# A minibinder for an anti-anti-sigma factor

## The sequences and the site

Target, a gammaproteobacterial anti-anti-sigma factor or one domain of it: MSVSHEYDKERDCLTLRLEDGFDFSIHRAFRDAYARQDFEPRSYVVDTGSTERIDSSALGMLMLLCERARAHQASIHLVNCSPALRNILRVAGFEKQITIN

Starting design, a 71-residue minibinder: SVESPIDRFFREFAKKHGGRYTRRSLIEFGKELLDEYGIDPSDVDDDELAEHVRAFLRGAEILLKVEFLNQ

Here is the predicted structure of the unmutated complex.
């Protein structure tokens, strides 16, 4: 699977793991991992898999997740985030809604 | 560094439409992208596609701002 997900009931946390990179080709699987489950977790974790490149499709996918999370006041955390991605997100102002570990 | 092909497609589309998109134009452009990536458009919901393309276009705007600010 290009995107896998795991729900931790005790933490009310949905983890999304990007298995095959972060680009346009995974947009449907990325959405399906969080949208097709009729629940609103308190937090999301996105494991970017240490991707070194990011493009507009990747930013768009993150923005859609942010909109979902904002709608029910959930937090978003990124793990294994490359320095290049961290810098883009910081300059773009995403750190107001995304915690980058 | 090197602009990805998808970033170029989004930037060109944004210029053509002046940042104002109809549902139809988003779907049509999204289907061109699906074709470029070898994805059968009959397997994709049109409204979901339009939603994604709109978000990707916003992402392209952000990348341009980031690149400008990093110069």
């Amino acid at each position: 699977m290009s995107v896998s997900h795991e729900y931790d009931k005790e933490r009310d946390c949905l983890t999304l793991r990007l298995e095959d990179g972060f680009d346009f080709s995974i947009h449907r699987a990325f959405r399906d991992a969080y949208a097709r489950q009729d629940f609103e977790p308190r937090s999301y974790v996105v494991d970017t898999g240490s991707t070194e490149r990011i493009d507009s499709s990747a930013l768009g996918m993150l923005m859609l997740l942010c909109e979902r999370a904002r709608a029910h006041q959930a937090s978003i955390h990124l793990v294994n985030c490359s320095p290049a991605l961290r810098n883009i997100l910081r300059v773009a102002g995403f750190e107001k809604q995304i915690t980058i570990n | 560094s090197v602009e990805s092909p998808i970033d170029r497609f989004f930037r060109e589309f944004a210029k053509k439409h002046g940042g104002r998109y109809t549902r139809r134009s988003l779907i049509e452009f999204g289907k061109e992208l699906l074709d470029e990536y070898g994805i059968d458009p009959s397997d994709v919901d049109d409204d979901e596609l339009a939603e994604h393309v709109r978000a990707f276009l916003r992402g392209a705007e952000i990348l341009l701002k980031v690149e400008f600010l990093n110069q």

The target's site comprised loop residues F24 and D55, a helical stretch bearing H27, R28 and R31, another from S56 to E67, and a patch around I88, V91 and A92. The binder met it with three helices. Every structure here, and every gain, loss or tie, was a computational estimate.

Each candidate was made from the running best and compared with it. All replacements were in the binder.

## Helix 3 and the surface around target S56

The first candidate, F56→E with G59→A, ranked worse, and the starting design stayed. The binder's F56 had lain against target F24, H27, S57 and G60. Glutamate hydrogen-bonded to S57 but left H27 and G60, while the new alanine nestled against target S56 and L59. A charge probably suited this largely uncharged surface less than a ring did, although the replacements were not separated.

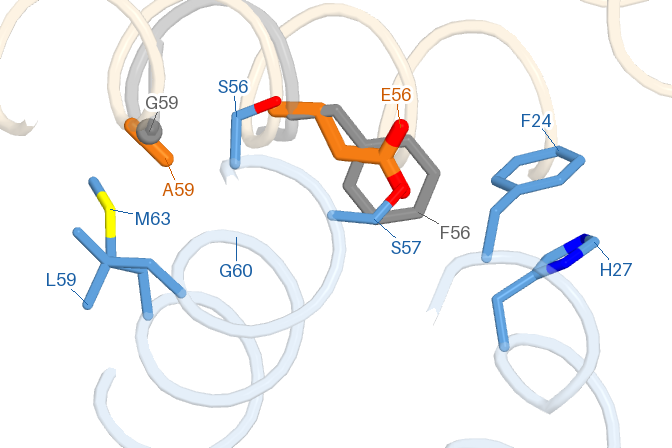
F56→E and G59→A near target F24, H27, S57 and L59, with old side chains gray, new ones orange and target residues blue. Dashes in these pictures mark polar contacts in a single prediction; the text counts only contacts that most of the models share.

S4→P, A60→F and L63→M together were predicted to be beneficial and became the running best. Proline in the N-terminal loop settled against target D55, and phenylalanine leaned on target S56, where the old residues had only grazed them. The flexible methionine gave up target D55 and reached hydrophobic I88. Any of these closer fits could have helped.

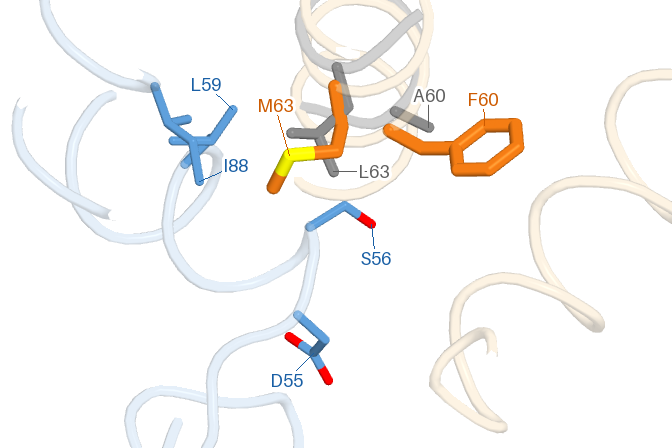
L63→M and A60→F beside target D55, S56, L59 and I88.

With F56→M and F60→H, predicted binding was reduced. In helix 3, methionine kept three of the ring's neighbours but lost target G60, and histidine only brushed target S56. A broad ring may have filled the space over glycine, which has no side chain, more fully.

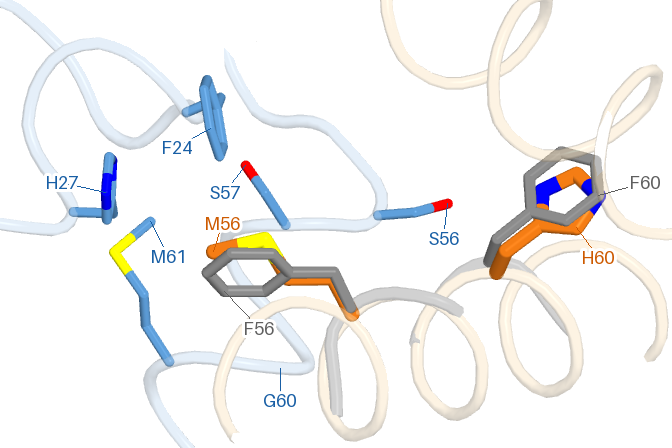
F56→M and F60→H among target F24, H27, S56 and G60.

## Helix 1 and its partners at target F24 and D55

I6→P, D7→Y and L33→I ranked far worse, with no reliable placement of the binder. Previously, binder I6 and L33 had flanked target F24, and binder D7 had hydrogen-bonded to target S56, including its backbone. Proline can disturb a helix, and tyrosine could hardly have copied aspartate's short polar reach.

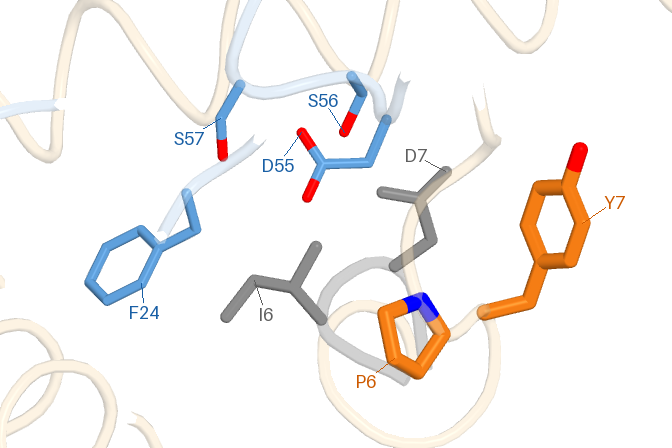
I6→P and D7→Y, overlaid on the running best's pose, near target F24, D55 and S56.

D7→G with F56→L was predicted to be strongly deleterious, and the binding mode became uncertain. Glycine removed the carboxylate that had held target S56, while leucine removed the ring beside target F24 and H27. Either loss might have been responsible.

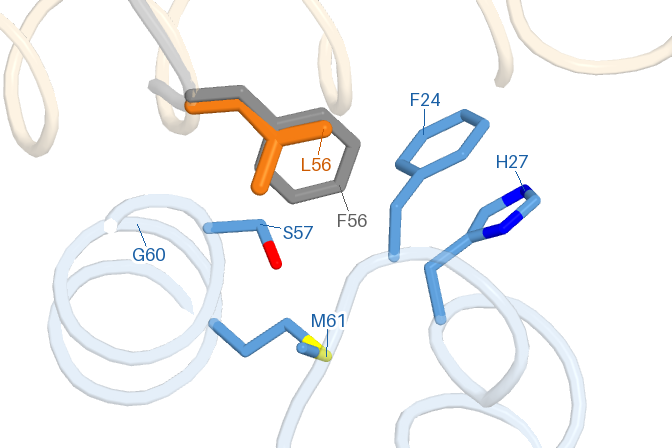
F56→L near target F24, H27, S57 and G60.

The candidate carrying P4→G, D43→S and N70→K ranked worse. Glycine scarcely met target D55, against which proline had rested. Serine remained marginal to target R28, and lysine lost a faint contact with target N87. A looser N-terminal loop was one plausible cause.

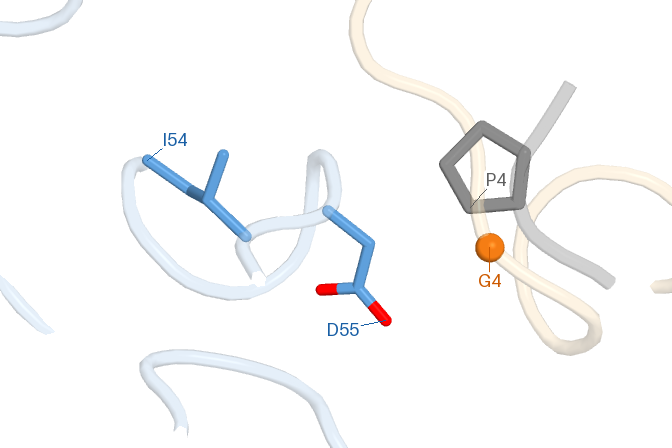
P4→G beside target I54 and D55.

I6→P alone reduced predicted binding. Proline at the start of helix 1 still touched target F24 but lost D55, and the neighbouring binder D7 lost its hydrogen bond to the backbone of target S56. Isoleucine thus seemed both to cover the target and to help position its neighbour.

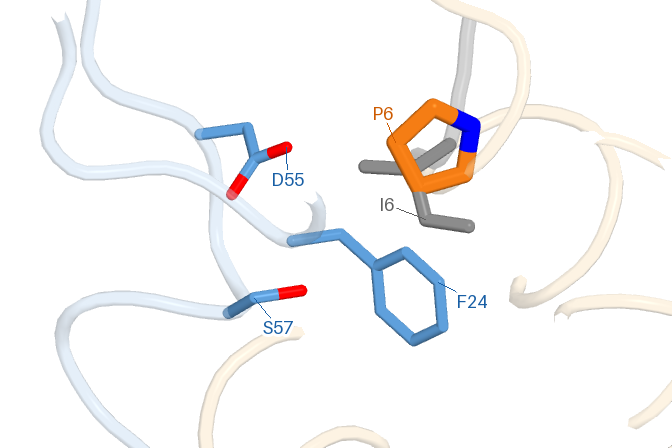
I6→P near target F24, D55 and S57.

## Helix 3 from target H27 to A92

D7→P, F60→D and I62→L ranked far worse and yielded no trustworthy complex. Binder D7 and F60 had both engaged target S56, and binder I62 had fitted among target L59, M63 and A92. Proline gave up the hydrogen-bonding side chain, and aspartate put a charge where a ring had been. The milder change to leucine could not be judged separately.

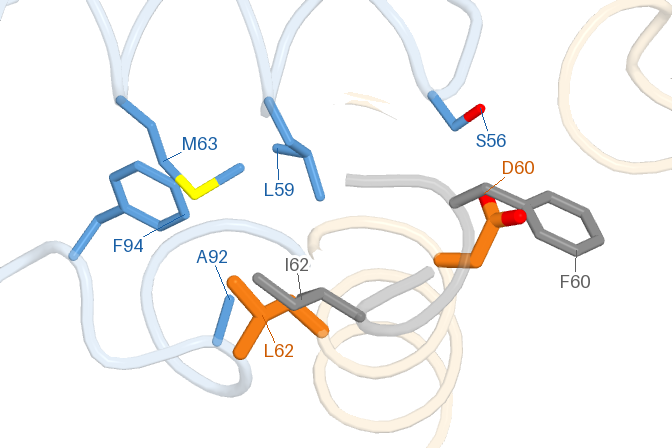
I62→L and F60→D, overlaid on the running best's pose, near target S56, L59, M63 and A92.

P4→N, F56→N and M63→F were also predicted to be strongly deleterious, leaving the binder's position unresolved. The proline against target D55 was gone, and a small polar amide replaced the ring beside target F24. A rigid phenylalanine may also have struggled to follow methionine's path between target L59 and I88.

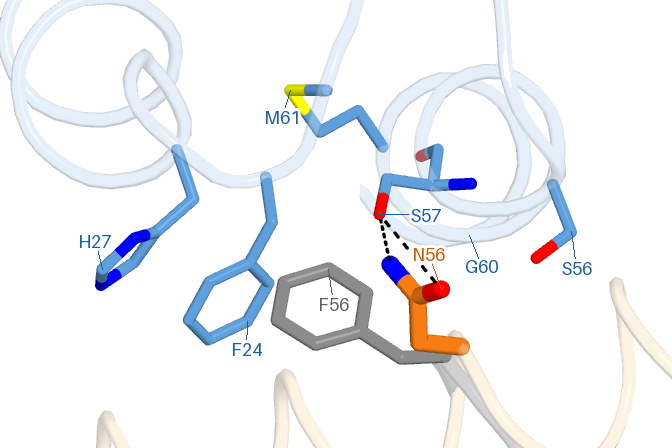
F56→N among target F24, H27, S57 and G60.

Predicted binding fell with L33→Y, V44→L and I62→S. Tyrosine in helix 2 lost leucine's contact with target F24, and the small, polar serine only skimmed the hydrophobic target residues L59, M63 and A92. These losses apparently outweighed the new contact between binder L44 and target R31.

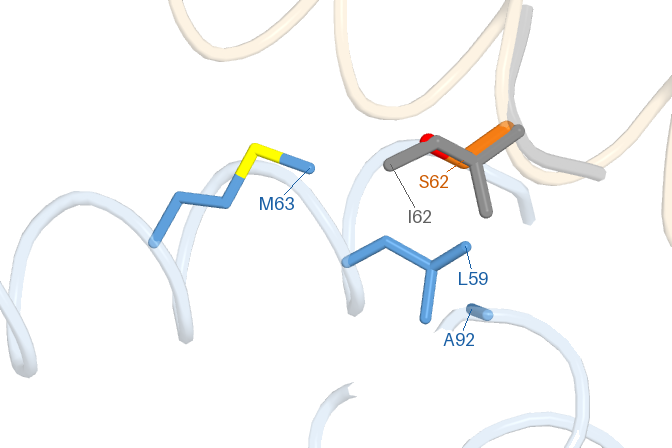
I62→S beside target L59, M63 and A92.

## Helix 2 and the loop facing target R28

V44→F on its own ranked better and was carried forward. Valine, in the loop between helices 2 and 3, had hardly reached target R28. Phenylalanine lay against target H27, R28 and R31, and the backbone of binder D43 gained a hydrogen bond to R31. Arginine and histidine offer flat groups on which an aromatic ring can rest, which probably explained the gain.

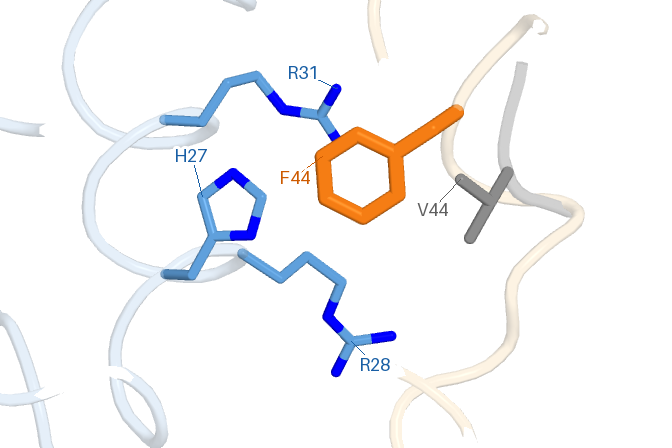
V44→F against target H27, R28 and R31.

S42→A with G59→A improved predicted binding, giving a new running best. Loop position 42 had no lasting target contact before or after. At position 59, alanine's methyl group met target S56 and L59, which glycine had merely approached, and helix 1 gained contacts with target S56 and S57. Alanine also favors helices, making it a plausible contributor, though it was never tested alone. Its earlier appearance beside F56→E showed how one replacement might mask another.

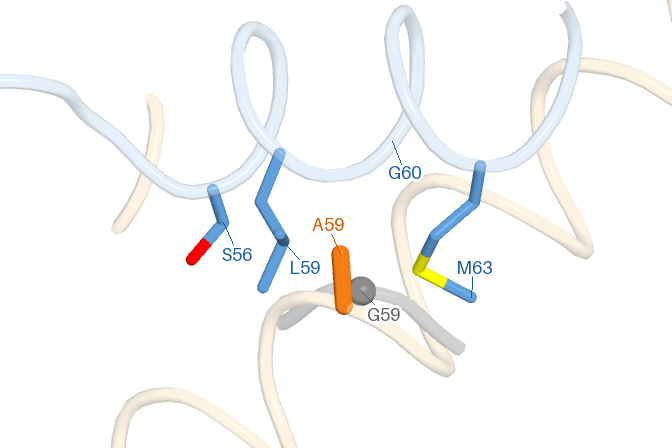
G59→A near target S56, L59, G60 and M63.

L33→F ranked far worse. Both side chains touched target F24 from helix 2, and the only loss was between binder I6 and target S57. The contacts did not explain so large an effect, though the ring may have crowded the binder's own core.

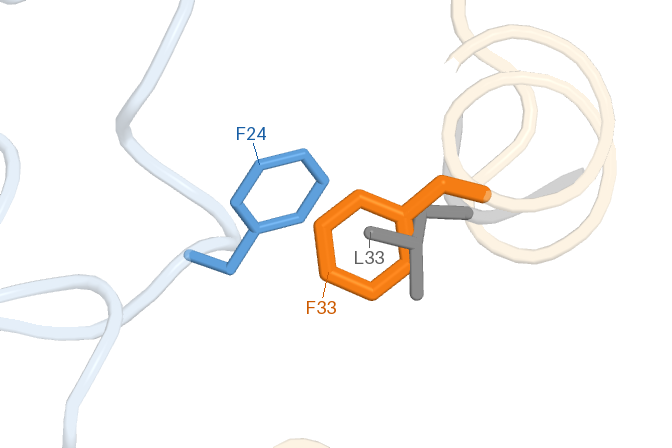
L33→F beside target F24.

D35→R with D43→E was predicted to be neutral and was not kept. Position 35 in helix 2 stayed clear of the target. Glutamate preserved aspartate's salt bridge to target R28 and its backbone hydrogen bond to R31, so the interface changed little.

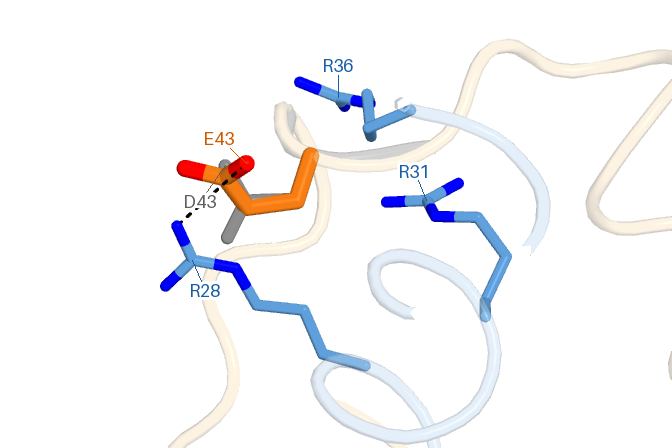
D43→E near target R28, R31 and R36.

D43→L left predicted binding essentially unchanged, and aspartate stayed. Leucine gave up the salt bridge but still rested on target R28 and kept the backbone bond to R31. The charge pair therefore seemed dispensable, perhaps because water competes well for charges at an interface's edge.

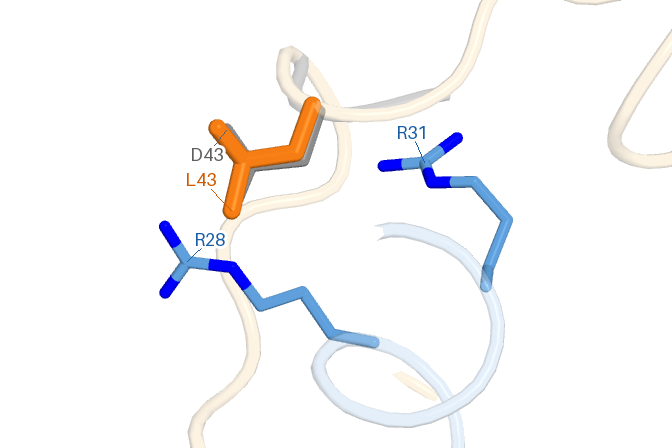
D43→L beside target R28 and R31.

## Helix 3 between target R31 and I88

P4→S, H52→E and M63→L ranked worse. Serine loosened the contact with target D55. Glutamate kept histidine's hydrogen bond to target H27 but no longer lay against H27 or R31, despite a charge complementary to arginine. Leucine touched target D55 but lost I54 and I88. Each replacement gave up some close contact, so none could be singled out.

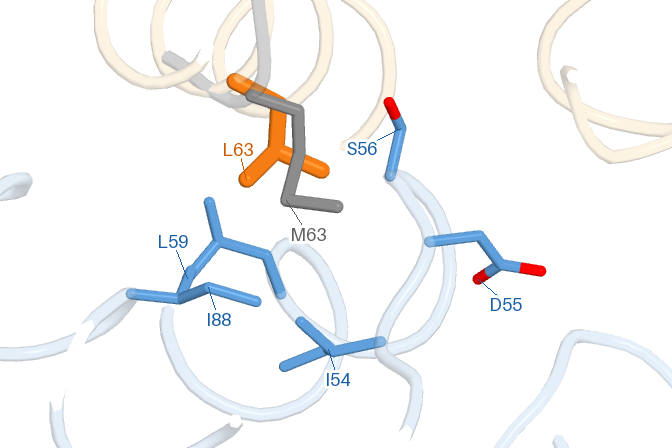
M63→L among target I54, D55, S56, L59 and I88.

## The assembled interface

The overall best carried S4→P, S42→A, V44→F, G59→A, A60→F and L63→M. It ranked far better than the start, with a confidently predicted interface.

Its sequence: SVEPPIDRFFREFAKKHGGRYTRRSLIEFGKELLDEYGIDPADFDDDELAEHVRAFLRAFEIMLKVEFLNQ

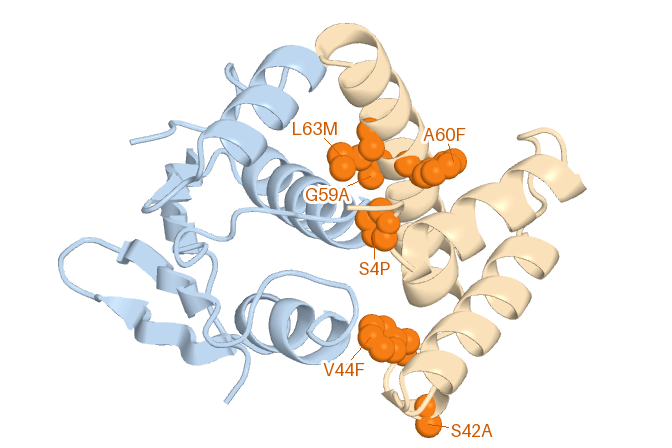
The whole final complex, with the target pale blue, the binder pale orange and side chains that differ from the start as orange spheres.

## What this target wants

The predictions favored hydrophobic coverage around target F24, supplied by binder I6, L33 and F56, and an aromatic ring at binder position 44 against target H27, R28 and R31. Single replacements supported I6, L33 and F44 most directly.

The remaining preferences rested on combined replacements. Around target D55 and S56, the predictions favored binder P4, a hydrogen-bonding D7, a small A59 and an aromatic F60. Toward target L59, I88 and A92, they favored the branched binder I62 and the long, flexible M63. Binder H52 was retained against target H27 and R31, whereas position 43 tolerated either an acid or leucine.

The predictions argued against proline at binder position 6 and phenylalanine at 33. Every candidate that replaced D7 or F56, or put a polar side chain at 60 or 62, also ranked worse, although other replacements always accompanied these.